The target is a heat-shock protein from Gammaproteobacteria, or possibly one domain of it.

Target sequence: MHKPYFEPLVIQDQTYCLNHLNPFQLVLPSERARKDLRIHVRFTNHAFTSAYDAAAHDPAYPIIMDHGGRPRSFCELRYTLSHTLPGVISGFTHPATKVHQTAAQRNWAHVTQIETPKGPYYVFFELRRARKEDRHLQDLHLVVESAYPQDPSMPIPQLSGRMAFGLLCSKVYAGEPVSTRR

Starting nanobody, numbered sequentially along the chain: QVQLVESGGGLVQAGGSLRLACIASGRTLDLNVVAWFRQAPGKEREFVAAILWLVGVAYYGESVKGRFTISRDNAKNTVYLQMNRLKPEDTAVYFCAARELGEHPGRRPEDFDFWGQGTQVTVSS

Predicted complex (target, then binder):
């Protein structure tokens, strides 16, 4: 038995397991890097929470703090959809997978094929070269920053362009520019 | 709109088992919670069990935990309630209900938008 990365949540006498969000490794062959790139994948608790709203929060439910100390609310919809995330991320190794650069330029988005009544399920992630002290273990870190259905009646995230995920990984590994702008 | 039809109710001896079915039609249940409630004469509707359709994650009321199992069959658009070690106190009309997934897990009857007609379960001593 291995220790879960996120402890189970107990809400109104029911346990919500989160072990589907344990970190894992992807391996991506890269001709450009002349090696198989080892990608460490982890998730933030934004994968199963939404922003805390004191006016709408039911005090019977826990307040969950993110890494920045900001309050979050458990979201049943996001929790349910988060069960698809390991499969979605594992599919990034497919050569046809494209990802979109966001306005922040370090952050990337993937529009999944999962449709919801509230819009397509988007996955937002950051990709960085592993720090020098960690390079014996992995080449890249992928952090899923958030994932949620994007309501089509709301402003869509600003996306500046797209790149094949494999090319993105190779460029980040090599320290090359990753801009998708013309 | 979702339409729900229950079946499988009946008379059973204490200690016995029954399996209820709830067949859904209309729209897909992918982002729905399907639940069983029960109501004994003169009592309020009581939450029994629920399932998050997409992932099969189940919740149980305290009085049935360990004895009842909720499950789904995606191909048949059907939710089952397997009821084991039945007691006379389990005698009730059992209702299937559905709601959309949202931020909070709702287990009260008023949280559910669609209801079946109910099926009678009677457990004799």
């Amino acid at each position: 038995m291995h220790k879960p990365y996120f402890e189970p949540l107990v809400i109104q006498d029911q346990t919500y397991c989160l072990n589907h969000l344990n970190p894992f490794q992807l391996v991506l062959p890269s001709e450009r890097a002349r090696k198989d790139l080892r990608i460490h994948v982890r998730f933030t608790n934004h994968a199963f929470t939404s922003a805390y709203d004191a006016a709408a929060h039911d005090p019977a439910y826990p307040i969950i703090m993110d890494h920045g100390g900001r309050p979050r609310s458990f979201c049943e919809l996001r929790y349910t959809l988060s069960h698809t995330l390991p499969g979605v991320i594992s599919g990034f190794t497919h050569p046809a997978t494209k990802v979109h650069q966001t306005a922040a330029q370090r952050n990337w988005a993937h529009v999944t094929q999962i449709e919801t009544p509230k819009g397509p399920y988007y996955v937002f992630f950051e990709l960085r070269r592993a720090r020098k002290e960690d390079r014996h273990l992995q080449d890249l870190h992928l952090v899923v920053e958030s994932a949620y259905p994007q309501d089509p009646s709301m402003p869509i995230p600003q996306l500046s362009g797209r790149m094949a995920f494999g090319l993105l990984c190779s460029k980040v590994y090599a320290g090359e520019p990753v801009s998708t702008r013309r | 709109q979702v339409q729900l039809v229950e079946s499988g109710g009946g008379l059973v001896q204490a200690g016995g088992s029954l399996r209820l079915a709830c067949i859904a039609s209309g729209r897909t249940l992918d982002l729905n919670v399907v639940a069983w409630f029960r109501q004994a004469p003169g009592k309020e509707r009581e939450f029994v069990a629920a399932i998050l359709w997409l992932v099969g994650v189940a919740y149980y009321g305290e009085s049935v935990k360990g004895r009842f199992t909720i499950s789904r069959d995606n191909a048949k658009n059907t939710v089952y309630l397997q009821m084991n070690r039945l007691k006379p106190e389990d005698t009730a009309v059992y209702f299937c209900a559905a709601r959309e997934l949202g931020e909070h897990p709702g287990r009260r009857p008023e949280d559910f938008d669609f209801w079946g007609q109910g099926t009678q379960v009677t457990v004799s001593s």

All structures and changes in binding described here were computed, and none was measured.

## Design 1: Leu54Pro + Glu103Asp

The nanobody's Leu54, in CDR2, rested on target Thr80. Its Glu103, in CDR3, hydrogen-bonded to target Ser50, touched Cys75 and paired backbones with Glu76. The double mutant was predicted to bind far worse than the starting design, which remained the incumbent. No reliable complex emerged. Proline may have distorted CDR2, although the two mutations could not be judged separately.

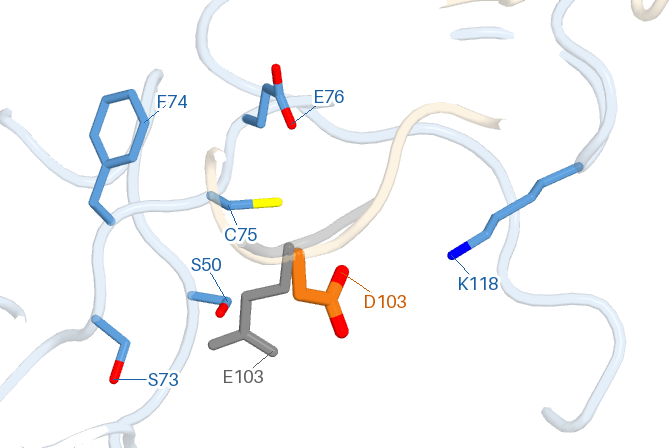
Glu103Asp near target Ser50, Cys75 and Glu76, with the old side chain gray, the new one orange and target residues blue. The close-ups each come from a single predicted structure, whose polar contacts are dashed; only those that persist from model to model count as bonds in the text.

## Design 2: Tyr59Lys + Leu101Phe

Tyr59 of CDR2 lay against target Gln14 and Tyr16 and hydrogen-bonded to Glu76, while Leu101 of CDR3 met the target's helix at Glu76, Leu77 and Thr80. The modelled interaction got weaker, and both mutations were dropped. With the binding geometry uncertain, either the loss of a flat ring at 59 or crowding at 101 could have been responsible.

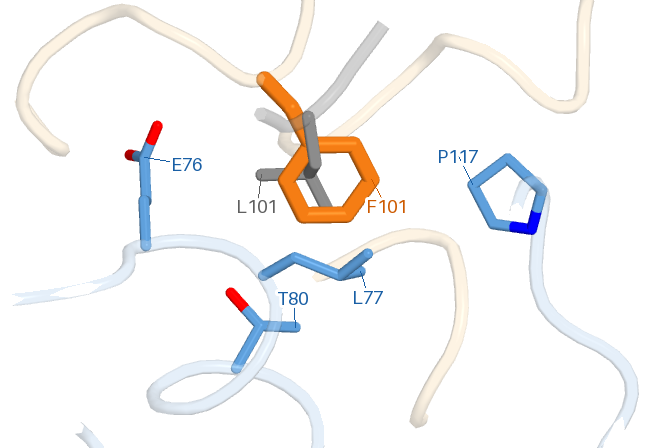
Leu101Phe beside target Glu76, Leu77 and Thr80.

## Design 3: Arg107Ser

Arg107, in CDR3, hydrogen-bonded to the backbone of target Gln12 and leaned on Gln14. This design scored far below the incumbent and was discarded. It had no dependable pose, but the single mutation suggested that serine was too short to reach this stretch of the target.

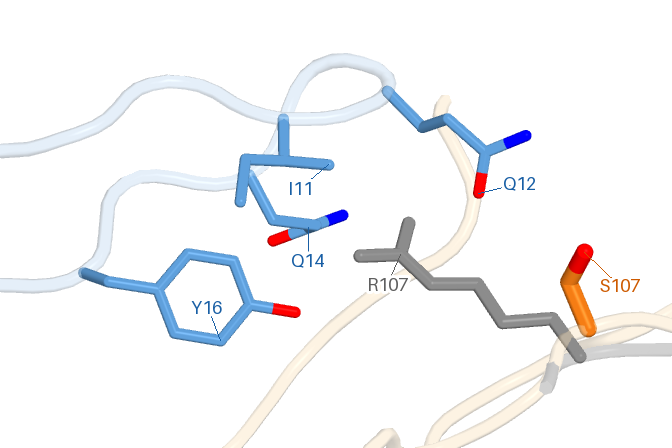
Arg107Ser overlaid on the earlier pose, near target Gln12 and Gln14.

## Design 4: Leu101Glu + Pro105Ile

Leu101 covered target Glu76, Leu77 and Thr80. Nearby in CDR3, Pro105 nestled against target Tyr61, Phe74 and Glu76, its backbone hydrogen-bonding to Tyr61. The pair underperformed badly in silico and was not kept. The nanobody could not be placed with confidence. A carboxylate beside target Glu76 would probably be repelled, and losing proline may have loosened the loop.

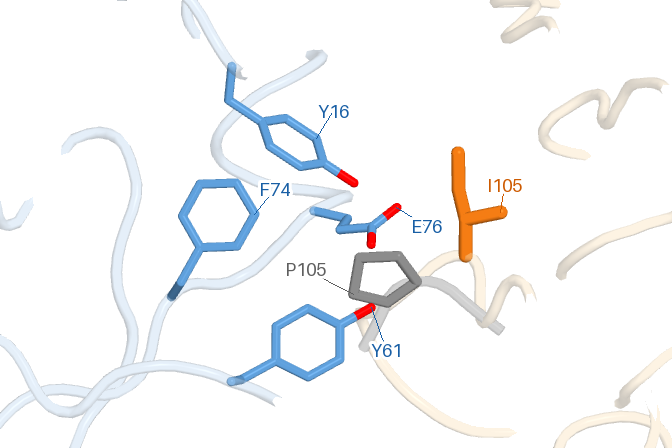
Pro105Ile among target Tyr16, Tyr61, Phe74 and Glu76.

## Design 5: Leu101Gln + Gly102Thr

Next to Leu101 and its patch on the target helix, the nanobody's Gly102 made backbone hydrogen bonds with target Glu76 and Leu77. Predicted binding was much weaker, so the incumbent stood. No trustworthy structure resulted. A polar amide would plausibly suit target Leu77 less well than leucine did, though its effect was not isolated.

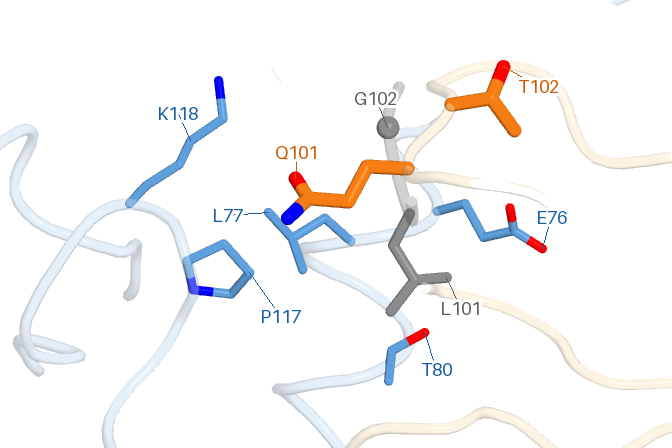
Leu101Gln + Gly102Thr near target Glu76, Leu77 and Thr80.

## Design 6: Leu52Arg + Leu101Pro

Leu52 of CDR2 touched target Glu76 and Tyr79, and Leu101 contacted the same helix at Glu76, Leu77 and Thr80. The design scored far below the incumbent and was set aside. Its pose was unresolved. Arginine may have been too long and polar for the space, and proline may have bent CDR3 away from the helix.

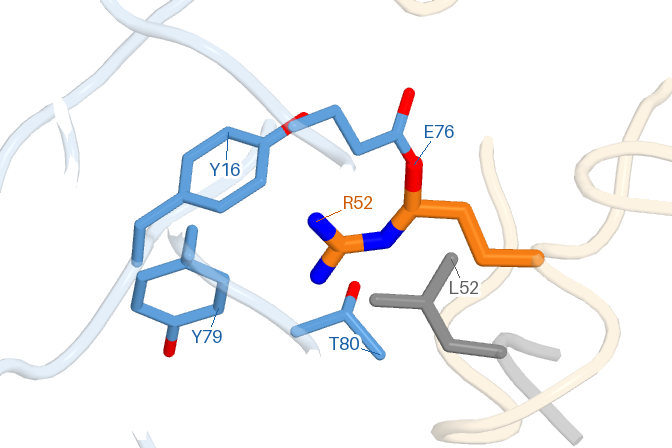
Leu52Arg beside target Glu76, Tyr79 and Thr80.

## Design 7: Arg99Tyr + Arg107Gln

In CDR3, Arg99 formed a salt bridge with target Glu76, and Arg107 reached target Gln12 and Gln14. The modelled interaction became much weaker, and neither mutation was retained. No convincing complex was found. Tyrosine could not supply a positive charge opposite Glu76, a likely cost, but the glutamine may also have contributed.

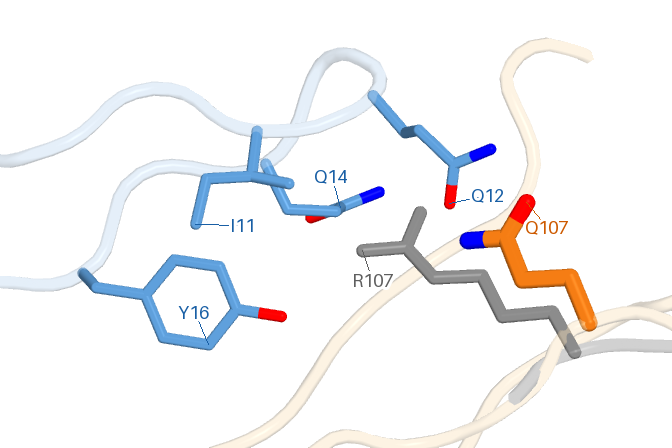
Arg107Gln superimposed on the earlier pose, near target Gln12 and Gln14.

## Design 8: Leu54Ile + Leu101Ile

Both leucines touched target Thr80, and Leu101 also met Glu76 and Leu77. This design scored about level with the incumbent, which stayed in place. Ile101 kept the same partners, whereas Ile54 only grazed Thr80. The nanobody's Val57 gained contact with target Tyr79, and its Gly102 backbone gained a hydrogen bond to Glu76. Similar-sized hydrophobic side chains appeared to be tolerated.

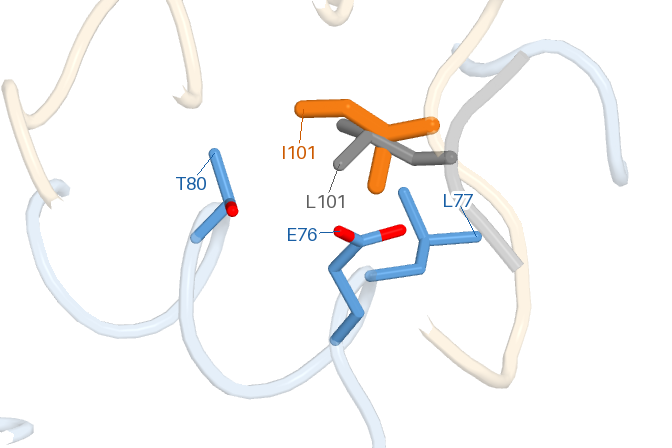
Leu101Ile against target Glu76, Leu77 and Thr80.

## Design 9: Leu52Ile

Leu52 sat against target Glu76 and Tyr79. With isoleucine there, the nanobody was predicted to bind more tightly, and this design became the incumbent. Ile52 still touched Glu76 but exchanged Tyr79 for Thr80. Since the isomers differ in shape rather than size, branching nearer the backbone probably fitted the helix surface better.

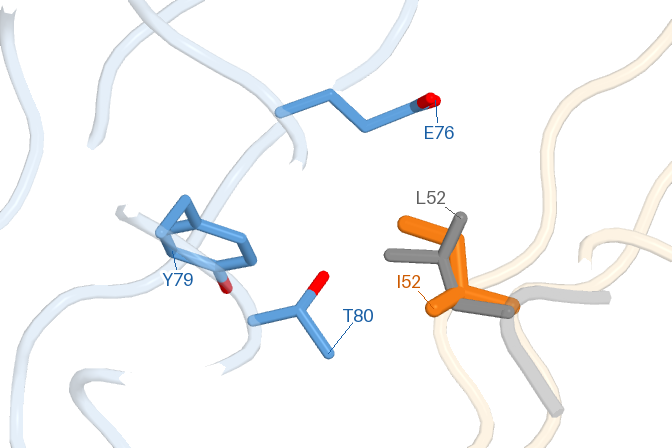
Leu52Ile near target Glu76, Tyr79 and Thr80.

## Design 10: Gly102Thr + Arg107Lys

In the new incumbent, Gly102 paired backbones with target Leu77, and Arg107 hydrogen-bonded to the backbone of target Gln12. Predicted binding was essentially unchanged, and the mutations were not adopted. The Thr102 backbone bonded to both Glu76 and Leu77, Lys107 only brushed Gln12, and the nanobody's Glu103 lost its bond to target Ser50. Gains and losses may have cancelled. Threonine's acceptability here cast further suspicion on Leu101Gln in design 5.

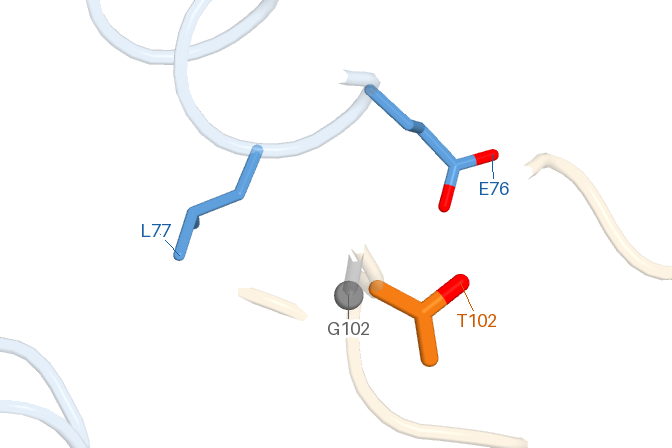
Gly102Thr beside target Glu76 and Leu77.

## Design 11: Leu31Phe + Glu103Asp

Leu31, in CDR1, contacted Thr116 and Pro117 in a target loop. Glu103 engaged target Ser50, Cys75 and the Glu76 backbone. The pair outperformed the incumbent in silico, and both mutations were carried forward. Phe31 met the same loop residues, while Asp103 retained only the backbone bond. An aromatic face may suit the proline ring, although neither mutation could be credited alone. Aspartate's tolerance here pointed to Leu54Pro as the likelier problem in design 1.

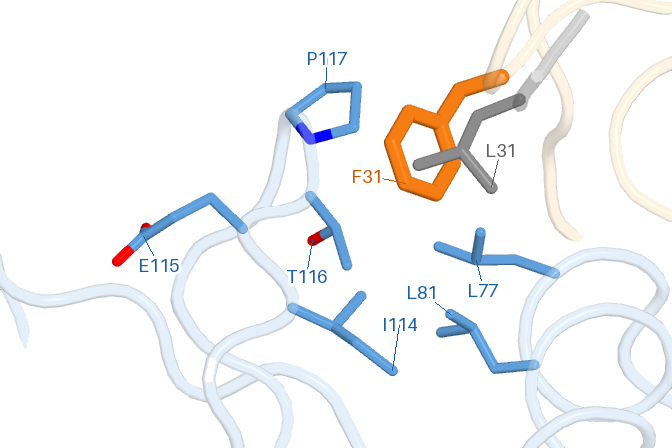
Leu31Phe near target Leu77, Thr116 and Pro117.

## Design 12: Ile52Ser + Arg99His

Ile52 rested on target Thr80, and Arg99 was paired with target Glu76. The mutant was predicted to bind far more weakly, leaving design 11 as the incumbent. No reliable pose was obtained. Serine offers little hydrophobic surface, and histidine is shorter than arginine and mostly neutral, so either could have undermined the hold on the helix.

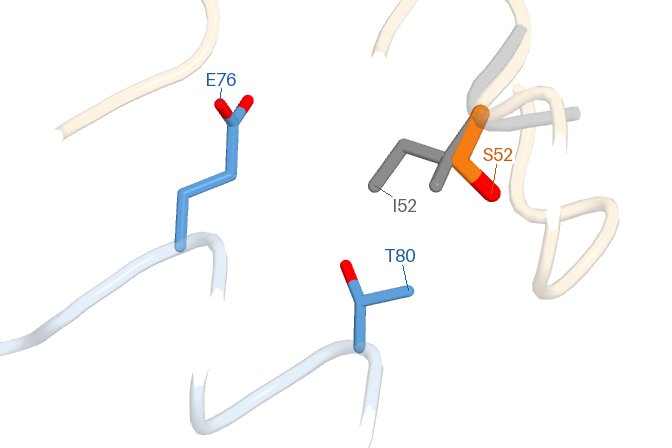
Ile52Ser overlaid on the earlier pose, beside target Glu76 and Thr80.

## Design 13: Val55Pro + Val57Thr

Both CDR2 valines touched target His83, and Val55 also met Thr80. The design scored far below the incumbent and was rejected. Pro55 kept only His83, and Thr57 had just a glancing contact with target Gln14. The nanobody's Ile52 gained contact with Glu76, but Leu54 left Thr80 and Gly102 lost a hydrogen bond to Glu76. These scattered changes suggested a shifted loop, perhaps forced by proline.

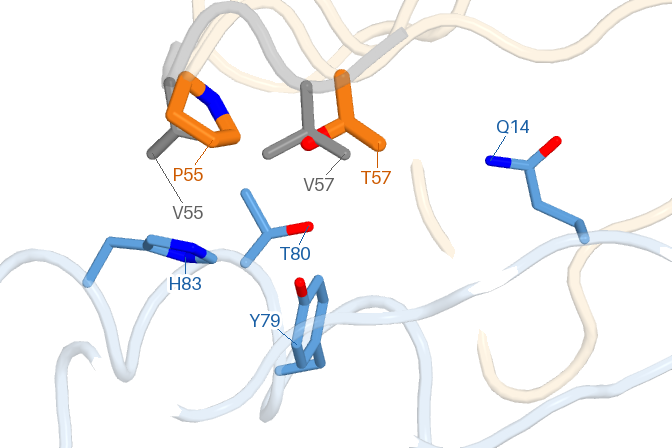
Val55Pro + Val57Thr near target Gln14, Thr80 and His83.

## Design 14: Val57Thr + Arg107Phe

Val57 lay against target His83, and Arg107 hydrogen-bonded to the backbone of target Gln12. The modelled interaction got stronger, making this the new incumbent. Thr57 scarcely reached His83, Phe107 settled against target Gln14, and the nanobody's Pro105 backbone regained its bond to target Tyr61. A broad ring may have substituted well for arginine, though the threonine's share was unknown. Its presence here further implicated Val55Pro in design 13.

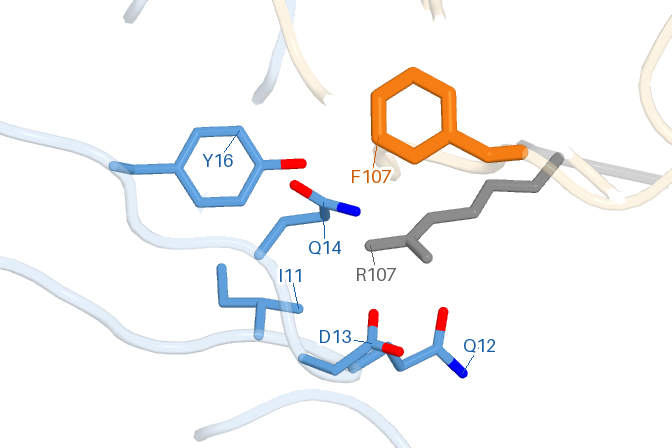
Arg107Phe beside target Ile11, Gln12, Gln14 and Tyr16.

## Design 15: Arg99Ala

Arg99 still held its salt bridge to target Glu76. The alanine variant was predicted to bind far worse and was not kept. Although it gave no credible pose, this mutation isolated the arginine's importance. Losing the charge pair was the likely cause, consistent with the designs carrying tyrosine or histidine here.

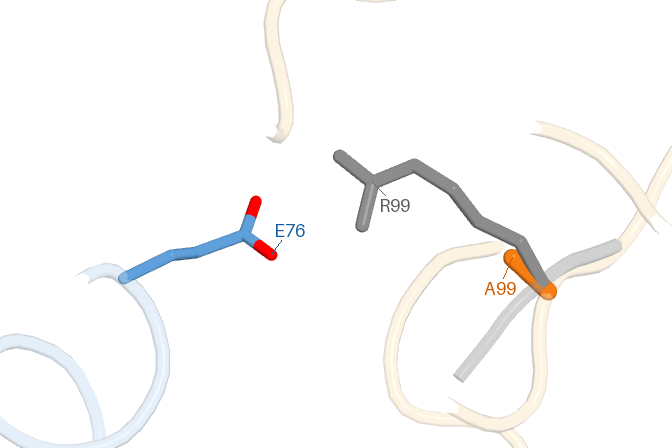
Arg99Ala superimposed on the earlier pose, opposite target Glu76.

## Design 16: Phe31Ile + Phe107Val

Phe31 covered target Glu115, Thr116 and Pro117, and Phe107 covered target Gln14. This design underperformed heavily in silico, so both phenylalanines stayed. The complex could not be modelled reliably. The smaller, branched side chains probably lacked the reach of the rings, but the loss could not be assigned to either site.

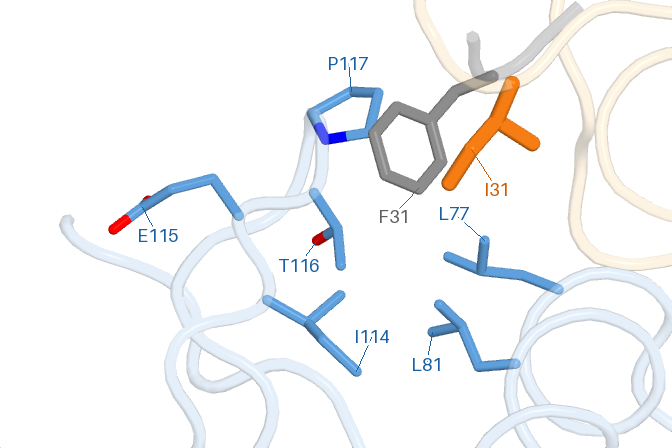
Phe31Ile near target Glu115, Thr116 and Pro117.

## Design 17: Tyr59Phe + Asp103Gly

Tyr59 now contacted target Gln14 and Tyr16 without its original hydrogen bond to Glu76, and Asp103 bonded to target Glu76 only through the backbone. The pair was predicted to bind better and took over as the incumbent. Phe59 and Gly103 preserved those contacts, which therefore did not explain the gain. Shedding an unused hydroxyl, or a negative charge near Glu76, may have helped.

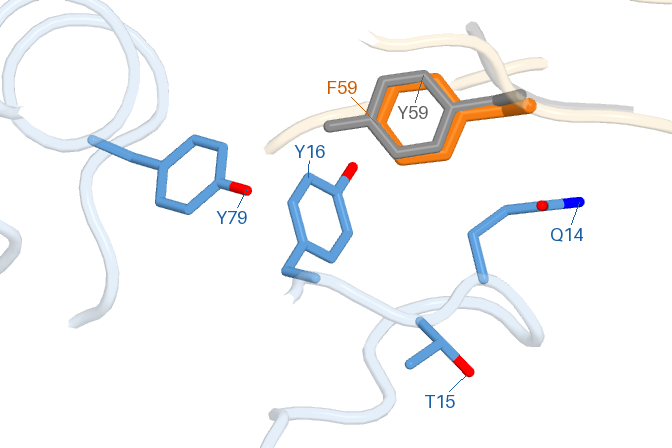
Tyr59Phe against target Gln14 and Tyr16.

## Design 18: Phe59Leu

Phe59 lay across target Gln14 and Tyr16. With leucine in its place, the modelled interaction got far weaker, and the incumbent was retained. No well-defined pose emerged. Hydrophobicity alone seemed insufficient, and the site probably needed a flat aromatic ring, which lysine in design 2 had also lacked.

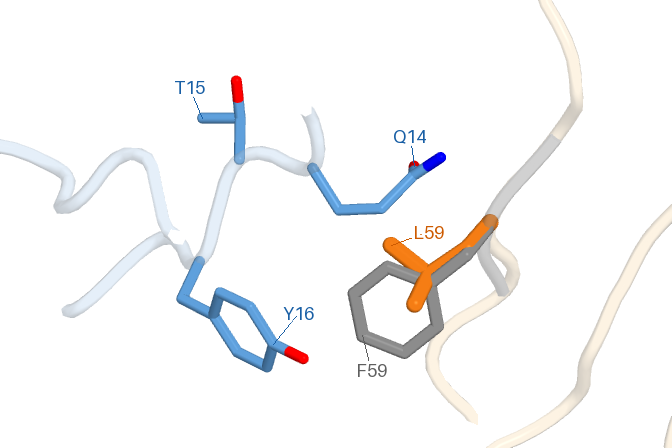
Phe59Leu overlaid on the earlier pose, near target Gln14 and Tyr16.

## The resulting nanobody

Design 17 was the best overall, carrying Leu31Phe + Leu52Ile + Val57Thr + Tyr59Phe + Glu103Gly + Arg107Phe relative to the start. It was predicted to bind far better than the starting nanobody, with a confidently modelled interface.

Final sequence: QVQLVESGGGLVQAGGSLRLACIASGRTLDFNVVAWFRQAPGKEREFVAAIIWLVGTAFYGESVKGRFTISRDNAKNTVYLQMNRLKPEDTAVYFCAARELGGHPGFRPEDFDFWGQGTQVTVSS

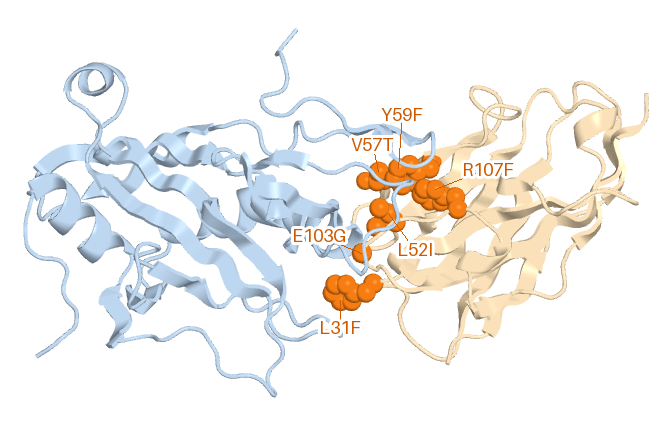
The whole final complex, with the target pale blue, the nanobody pale orange and side chains that differ from the start as orange spheres.

## What the predictions favored

The interface centered on target Glu76 and its helix. The predictions favored the nanobody's Arg99 opposite that acid, with hydrophobic side chains along the helix: isoleucine at 52, leucine or isoleucine at 54 and 101, and valine at 55. Nanobody positions 102 and 103 bonded through their backbones, so glycine sufficed. Pro105 sat against target Ile11, Tyr16, Tyr61, Phe74 and Glu76, with the nanobody's His104 also on Tyr61.

Around this core, the predictions favored aromatic rings on the nanobody: at 59 against target Gln14 and Tyr16, at 107 against Gln14, and at 31 against Thr116 and Pro117. The phenylalanines all arrived alongside other mutations, so their individual benefits remained uncertain.

The clearest things to avoid, each shown by a single mutation, were removing Arg99, shortening 107 to serine and replacing the ring at 59 with leucine. Paired mutations also argued, less directly, against proline at 54, 55 or 101, polar side chains at 52 or 101, and replacing Pro105.